Nanobody edits against a VapC family toxin

The target is a type II toxin-antitoxin system VapC family toxin from Planctomycetota.

Target sequence: MILLDTHIWIWYLTKDTKLKERTYKLINLFNQNNEAYISSISIWEICKLHEKGKIKFSLPLRTWLNAALTKGILIQELSTDIYLDSCSLPGNFHGDPADQMIVATARTLNFKLVTYDKNISNYKHVELSSSSTKSSV

Starting nanobody, numbered sequentially along the chain: QVQLVESGGGLVQAGGSLRLSCTASGRTSDINSQAWFRQAPGKEREFLATVSFLMGMMYYMDSVKGRFTISRDKGKNTVYLQMDSLKPEDTAVYYCTAQLESEPGKKYWGQGTQVTVSS

A model of the two together, with the target as the first chain:
């Protein structure tokens, strides 16, 4: 199981070239197997970016989100255990509240997190996706 | 294999508006996004906004959000930058870029169009 952070999800949906081709293919593989997720907090993050004028869409926000949610990436809802973990993350995690929820989602469910965010990728108490390991034989 | 031509630059007073156009030719069906950059004299090139053709999403840097609007006319292979509430610090050469789905990481650039905002 993999969990996408909000930027990875957006770049996947739009085929943005900021998403490395290897990462795009990884997400596609997990998506085809119904094993790729976002946290429900990522939907809230889209709404906030739109409210701030940082992102705009050619469709109304509701219509765009409905279309985005039909692309096979599954939603993991926030649970009590996820909320509790997000407020007591071990070590010094330096992410904003949405990043804390995403990290807690991955930790609680043992999902591997797909991210390019330095704060998250430097955090030692969450598993990161396969770009971290390469056999050199 | 894509050519981009910017137009619509010129001289405008502070508080005024301009609309830049970027018309694409060549392998235009393979374009998956276009963006606007600018370069002021003696400064590095600055990313401003992008439009992603798949899913119809537009993204803006904080320096221009609320004042600039990127849009697309698919039928004309043209991307626009509507610039409102212009300030003297918006004075720069404005560049259009395109990225092709088949060539990830490669940007195609136009020749640029000059925008000058007087006080």
């Amino acid at each position: 199981m993999i969990l996408l952070d909000t930027h990875i999800w957006i770049w996947y949906l739009t085929k943005d070239t900021k998403l490395k081709e290897r990462t795009y293919k990884l997400i596609n593989l997990f998506n085809q197997n119904n094993e790729a997720y976002i946290s429900s907090i990522s939907i809230w993050e889209i709404c906030k970016l739109h409210e701030k004028g940082k992102i705009k869409f050619s469709l109304p926000l509701r219509t765009w989100l409905n279309a985005a949610l039909t692309k096979g990436i599954l939603i993991q809802e926030l649970s009590t255990d996820i909320y509790l973990d997000s407020c007591s993350l071990p070590g010094n995690f330096h992410g904003d509240p949405a990043d804390q929820m995403i990290v807690a989602t991955a930790r609680t469910l043992n999902f591997k997190l797909v991210t390019y965010d330095k704060n998250i990728s430097n955090y030692k108490h969450v598993e990161l996706s396969s770009s971290s390991t390469k056999s050199s034989v | 294999q894509v050519q981009l031509v910017e137009s619509g630059g010129g001289l405008v007073q502070a508080g005024g508006s301009l609309r830049l156009s970027c018309t694409a030719s060549g392998r235009t069906s393979d374009i998956n996004s276009q963006a606007w950059f600018r370069q002021a004299p003696g400064k590095e090139r600055e990313f401003l906004a992008t439009v992603s053709f798949l899913m119809g999403m537009m993204y803006y840097m904080d320096s221009v959000k609320g004042r600039f609007t990127i849009s697309r006319d698919k039928g004309k292979n043209t991307v626009y930058l509507q610039m409102d509430s212009l300030k003297p610090e918006d004075t720069a050469v404005y560049y259009c870029t395109a990225q092709l789905e088949s060539e990830p990481g490669k940007k195609y650039w136009g020749q640029g169009t000059q925008v000058t905002v007087s006080s």

The structures and binding effects described here may be plausible, but all are computed, not measured.

Trial 1. What does Q99K, in the binder's CDR3, do to the starting design? Prediction: binding is improved. Q99 both hydrogen-bonds to target T17 and rests against it, while lysine keeps only the hydrogen bond. The added positive charge may suit a loop that also holds target D16, but the contacts do not explain the gain. This design becomes the template, the best so far and the base for further edits.

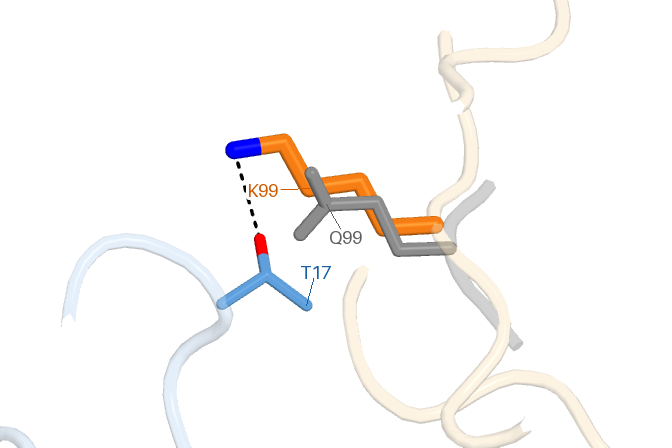
Q99K beside target T17, with the old side chain in gray, the new one in orange and the target in blue. Throughout, dashed lines are the polar contacts of just the one model drawn; a bond that most other predictions lack is treated as absent in the text.

Trial 2. How does the template respond to N32V in CDR1, M58L and Y59E in CDR2, and P104Q in CDR3? Prediction: binding is greatly reduced, and no reliable binding position emerges. In the template, N32 hydrogen-bonds to the backbone of target T14 and K15, M58 and Y59 lie along target K54 to F57, and P104 touches target T17. Valine cannot make asparagine's side-chain hydrogen bonds, but no single edit can be blamed. The template stays.

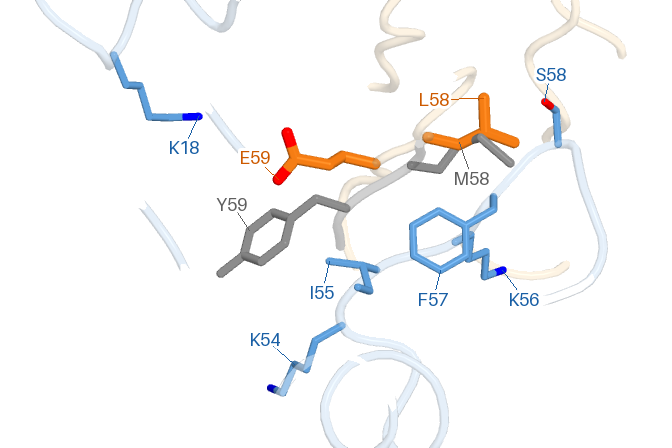
M58L and Y59E with target K18 and K54 to S58.

Trial 3. What follows from L54E in CDR2? Prediction: binding is essentially unchanged. Glutamate lies against target T14 and K15 as leucine does, and forms no salt bridge here despite the neighboring lysine. The edit is not kept.

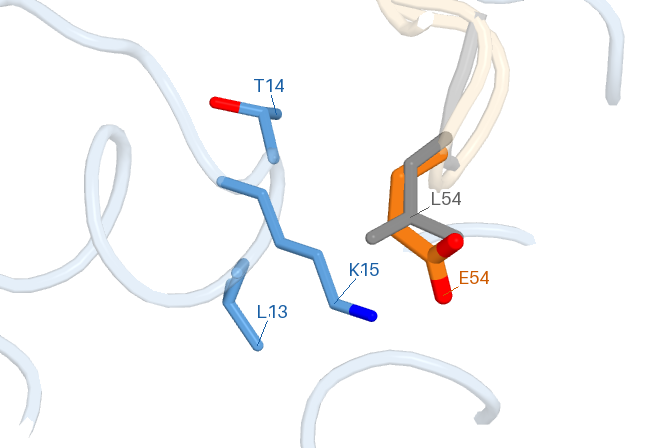
L54E with target L13, T14 and K15.

Trial 4. What is the effect of Y59Q in CDR2? Prediction: binding is reduced. Tyrosine packs against target K54 and I55, whereas glutamine reaches only I55, and a hydrogen bond between binder Y60 and target K54 disappears. A broad ring probably supports the lysine's long carbon chain better than a flexible amide does. Y59 is retained.

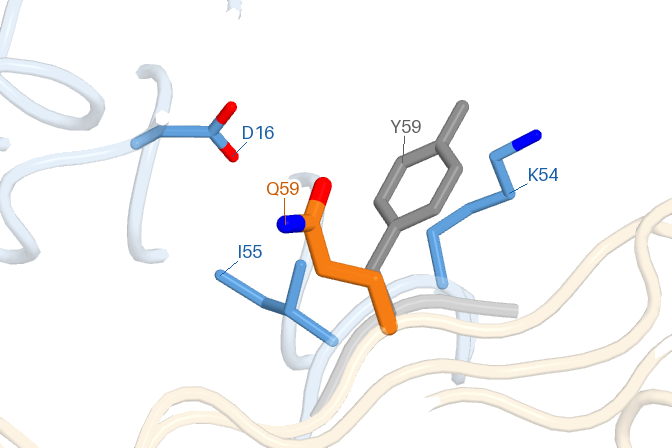
Y59Q with target D16, K54 and I55.

Trial 5. How does L54I in CDR2 compare with the template? Prediction: there is no appreciable change in binding. Isoleucine keeps leucine's contacts with target T14 and K15. Together with trial 3, this suggests that the position accepts both charged and nonpolar side chains. The template is left as it is.

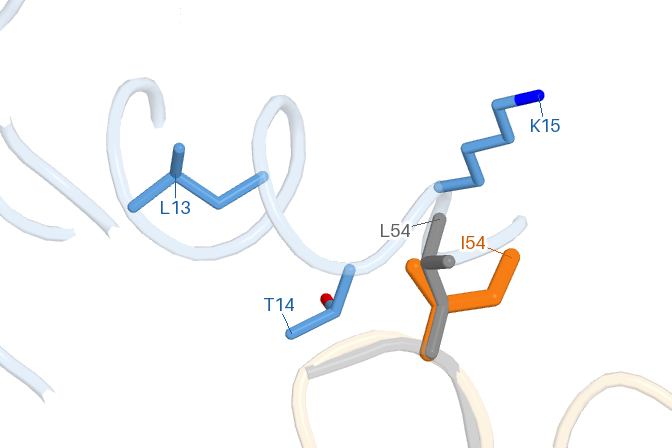
L54I with target L13, T14 and K15.

Trial 6. What happens with N32T in CDR1 and G56T in CDR2? Prediction: the pair reduces binding. T32 only grazes target K15 and T17, giving up N32's hydrogen bonds to the target backbone. T56 trades glycine's hydrogen bonds with target S58 for packing there and a backbone hydrogen bond to target W64, while binder M57 gains contact with target I55. Either loss of backbone bonding could be responsible. Neither edit is kept.

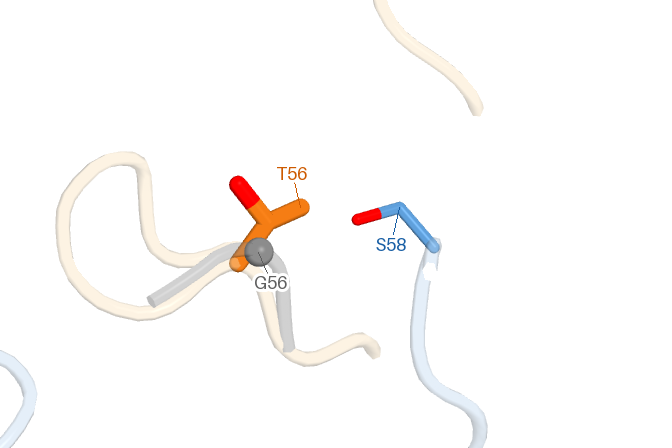
G56T beside target S58.

Trial 7. What comes of S52Y, L54E and M57F in CDR2, with E101Y in CDR3? Prediction: together they improve binding. Y52 keeps serine's contact with target T14 and reaches target D16, forming a hydrogen bond. Binder F57 extends methionine's packing on target I10 and F57 to T14, I55 and W64, plausibly filling this largely hydrophobic patch more completely. E54 keeps leucine's contacts, and Y101 replaces a salt bridge to target K15 with packing. Binder G56 loses a hydrogen bond to target S58, and binder Y59 leaves target I55. No edit can be credited alone, and all four enter the template.

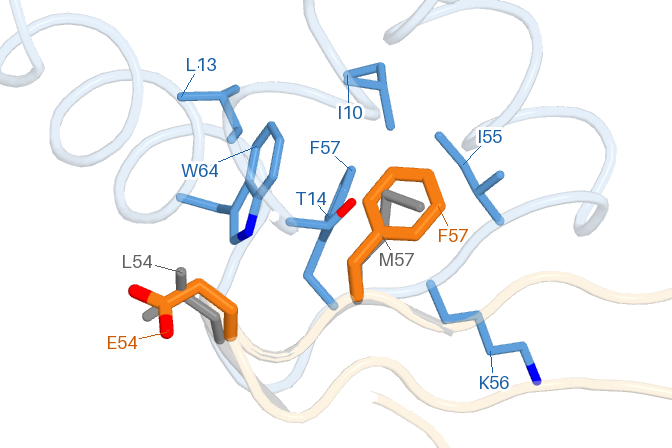
M57F and L54E with target I10, L13, T14, I55, K56, F57 and W64.

Trial 8. Where do F57V in CDR2 and P104Q in CDR3 leave the design? Prediction: binding stays about the same. Valine no longer reaches target I10 but still touches target T14, I55, F57 and W64. Q104 exchanges proline's packing on target T17 for hydrogen bonds to the backbone of T17 and L19. The edits might offset each other, or binder position 57 may simply not require a ring. Neither is carried forward.

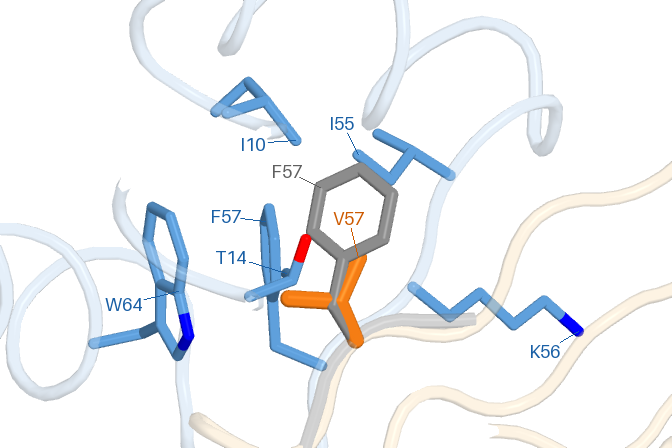
F57V with target I10, T14, I55, K56, F57 and W64.

Trial 9. What results from M55G and F57M in CDR2, plus K99L and K106Y in CDR3? Prediction: a large reduction in binding. Binder M55 packs against target L13, W64, A67 and A68 and makes a backbone hydrogen bond to W64, whereas glycine hardly meets the target. M57 loses phenylalanine's contacts with target T14 and W64. Positions 99 and 106 have little or no contact either way. Stripping nonpolar packing from the target's helices is a likely cause, though the edits are not separated. The template stands.

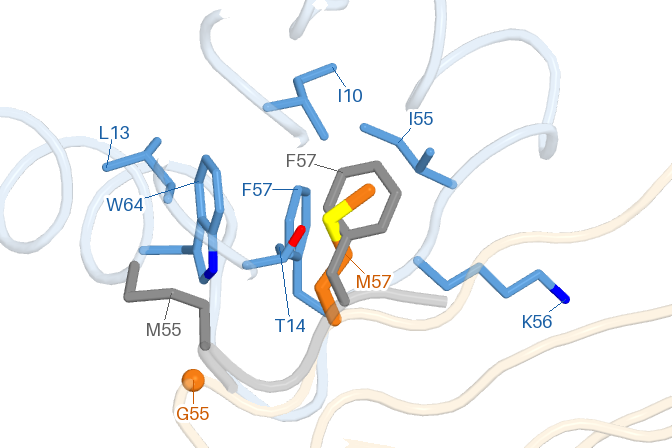
F57M and M55G with target I10, L13, T14, I55, K56, F57 and W64.

Trial 10. How do Y52N in CDR2 and K106Y in CDR3 affect the design? Prediction: binding is improved. N52 gives up tyrosine's contacts with target D16, stays against target T14 and hydrogen-bonds to its backbone. Binder K99 now forms a salt bridge with D16, perhaps because the ring has moved out of the way. Binder M55 gains target T14 and loses A67, and P104 loosens from target T17. Position 106 has no lasting contact before or after, but an indirect effect remains possible. Both edits join the template.

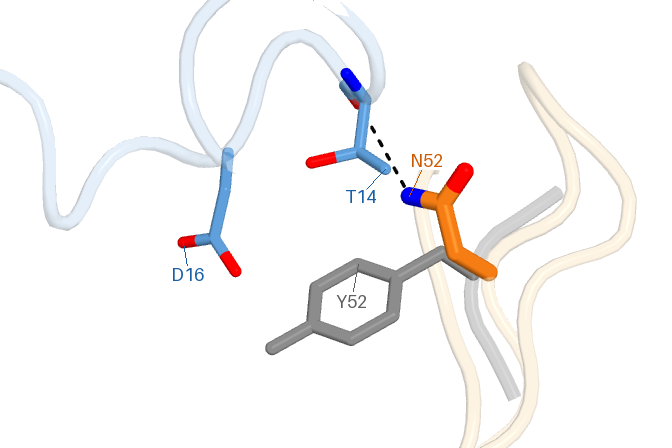
Y52N with target T14 and D16.

Trial 11. What do N52T, F57M and Y59F in CDR2 do alongside L100D in CDR3? Prediction: they reduce binding. T52 touches target T14 without asparagine's hydrogen bond, and M57 loses target W64. F59 still packs on target K54, and position 100 still only brushes target T17. Binder N32 also loses its hydrogen bond to T14, and binder E54 loses the salt bridge to target K15 that it makes in this template. A loosened hold on T14 and K15 may be the cost, despite a new hydrogen bond from binder E103 to T17. The edits are dropped.

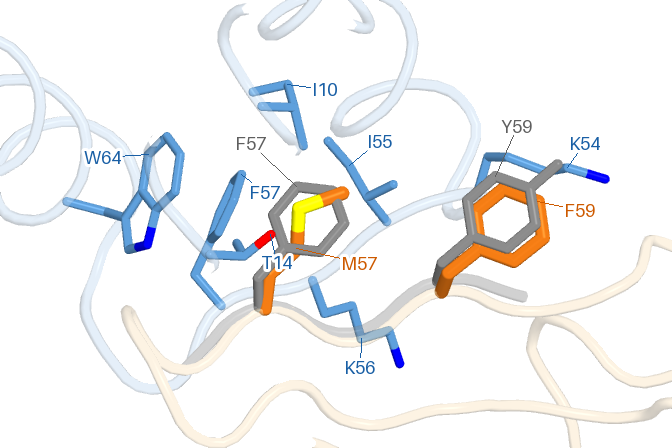
F57M and Y59F with target I10, T14, K54 to F57 and W64.

Trial 12. What is the outcome of Y59F in CDR2 with P104Q in CDR3? Prediction: binding holds roughly level. Phenylalanine packs on target K54 as tyrosine does, which, beside trial 4, suggests that the ring matters more than the hydroxyl. Q104 and binder E103 gain hydrogen bonds with target T17, with no evident benefit. The template remains.

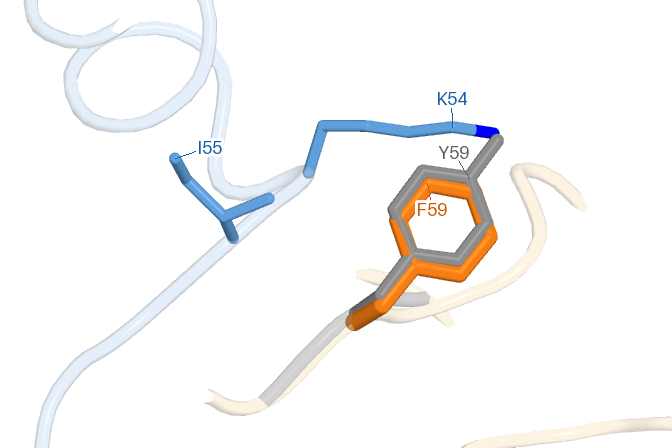
Y59F with target K54 and I55.

Trial 13. How does the design fare with N52Y in CDR2 and G105Y in CDR3? Prediction: binding is reduced. Y52 regains its contacts with target D16 but forfeits the hydrogen bond to the backbone of target T14, and binder M55 shifts from T14 to target A67. Glycine 105 only grazes target T17, and tyrosine there finds no lasting partner. This agrees with trial 10 in pointing to asparagine at 52, although replacing a loop glycine could carry its own cost. Neither edit is adopted.

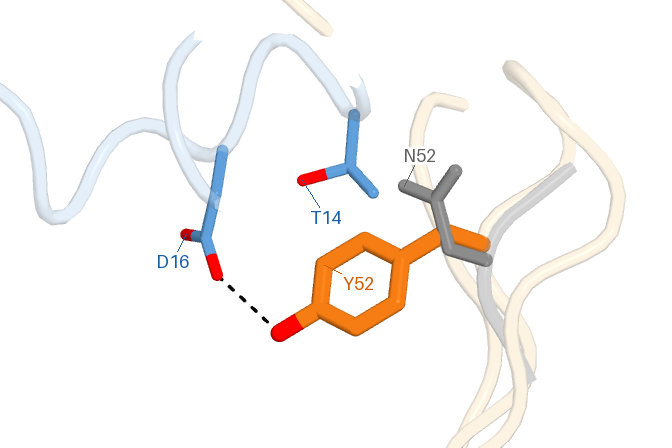
N52Y with target T14 and D16.

Trial 14. What does M55W in CDR2 do? Prediction: binding is sharply reduced. Tryptophan keeps methionine's contacts with target L13, T14, W64 and A68, adds A67 and K71, and hydrogen-bonds to the backbone of L13. However, binder E54 comes away from target T14 and K15, and binder N32 loses its hydrogen bond to K15. The bulky ring seems to gain its own contacts by displacing its neighbors. M55 stays.

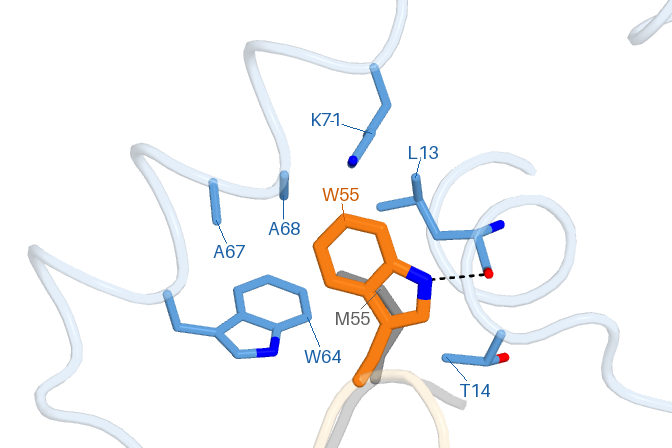
M55W with target L13, T14, W64, A67, A68 and K71.

Trial 15. What follows from N52D, E54A and F57M in CDR2, with Y101R in CDR3? Prediction: this set greatly reduces binding. D52 lacks the amide that can donate a hydrogen bond to the backbone of target T14, and M57 loses contact with T14. A54 gives up both packing and the salt bridge with target K15. R101 also leaves K15, where its positive charge would be a poor match, and merely skims target T17. These losses plausibly add up, but their shares are unknown. The template is kept.

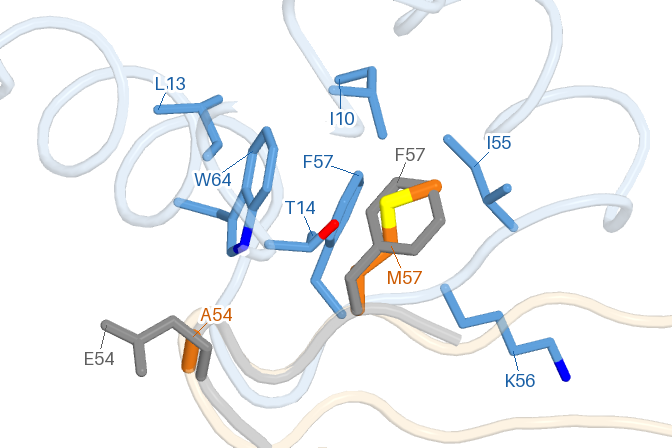
F57M and E54A with target I10, L13, T14, I55, K56, F57 and W64.

Trial 16. What is the effect of M58T in CDR2? Prediction: binding is greatly reduced, and the model cannot place the binder with confidence. M58 pairs backbone to backbone with target K56 and packs against target K56 and F57. Threonine has the same backbone groups, so methionine's long, unbranched side chain probably matters. That also fits trial 2, which includes the branched leucine here. The edit is discarded.

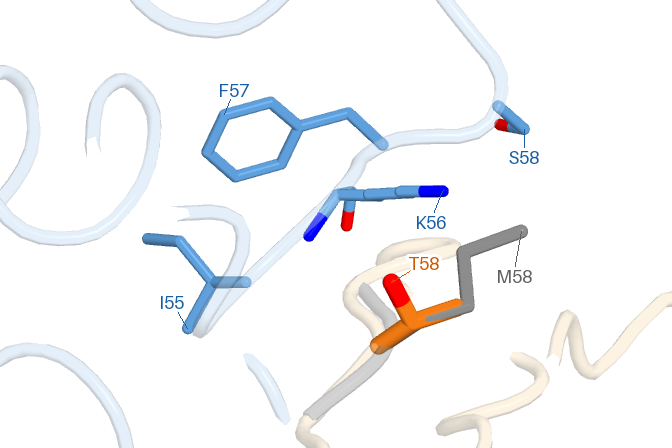
M58T, with the variant laid onto the template's pose, beside target I55, K56, F57 and S58.

Trial 17. How does the template respond to N32Y in CDR1 and E54N in CDR2? Prediction: binding is reduced by a wide margin. Y32 abandons the backbone of target T14 and K15 for packing on target D16 and T17 and hydrogen bonds to T17. N54 gains a hydrogen bond to the T14 backbone but loses the salt bridge to K15, which binder Y101 also leaves. Since position 54 tolerates change in trials 3 and 5, the loss of N32 is the likelier cause, though unproven. Neither edit is kept.

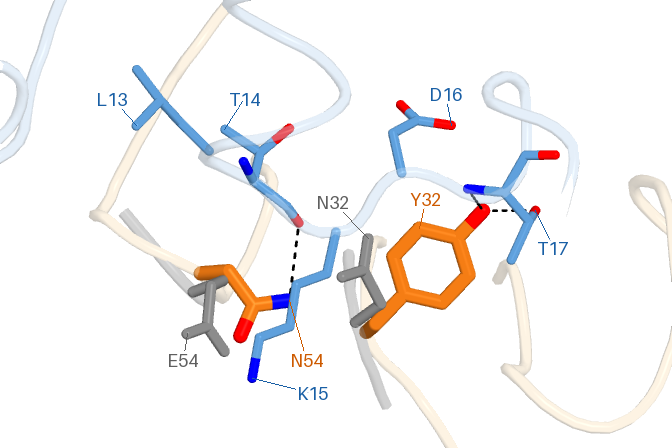
N32Y and E54N with target L13 to T17.

The best design overall is the template from trial 10, carrying S52N, L54E, M57F, Q99K, E101Y and K106Y. Its predicted binding is greatly improved over the start, and its interface is modelled with confidence.

Final sequence: QVQLVESGGGLVQAGGSLRLSCTASGRTSDINSQAWFRQAPGKEREFLATVNFEMGFMYYMDSVKGRFTISRDKGKNTVYLQMDSLKPEDTAVYYCTAKLYSEPGYKYWGQGTQVTVSS

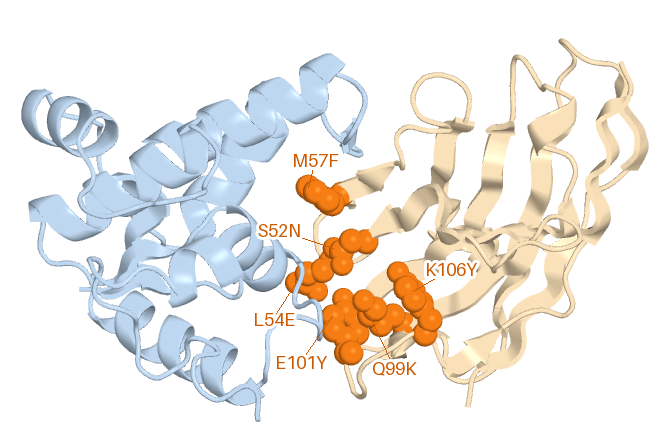
The whole final complex, with the target in pale blue, the binder in pale orange and the side chains that differ from the start as orange spheres.

For this target, the predictions favor a binder whose CDR2 runs along the target's K54 to S58 stretch, held by backbone hydrogen bonds from G56, M58 and framework Y60. They favor methionine at binder 58 and an aromatic ring at 59, with framework D62 forming a salt bridge to target K54. Against the target's helices, they favor a flexible, medium-sized methionine at binder 55 and a hydrophobic side chain at 57, where phenylalanine is retained and valine appears tolerated.

Around target T14 to D16, the favored pattern is polar: asparagines at binder 32 and 52 bond to the target backbone, K99 meets D16, and E54 and Y101 meet K15. Most of these preferences rest on combined edits. The clearest things to avoid are tryptophan at binder 55, threonine at 58 and glutamine at 59, each of which reduces predicted binding alone. So does every combination that replaces N32 or removes the side chain at 55. Extra contacts with target T17 bring no evident predicted gain.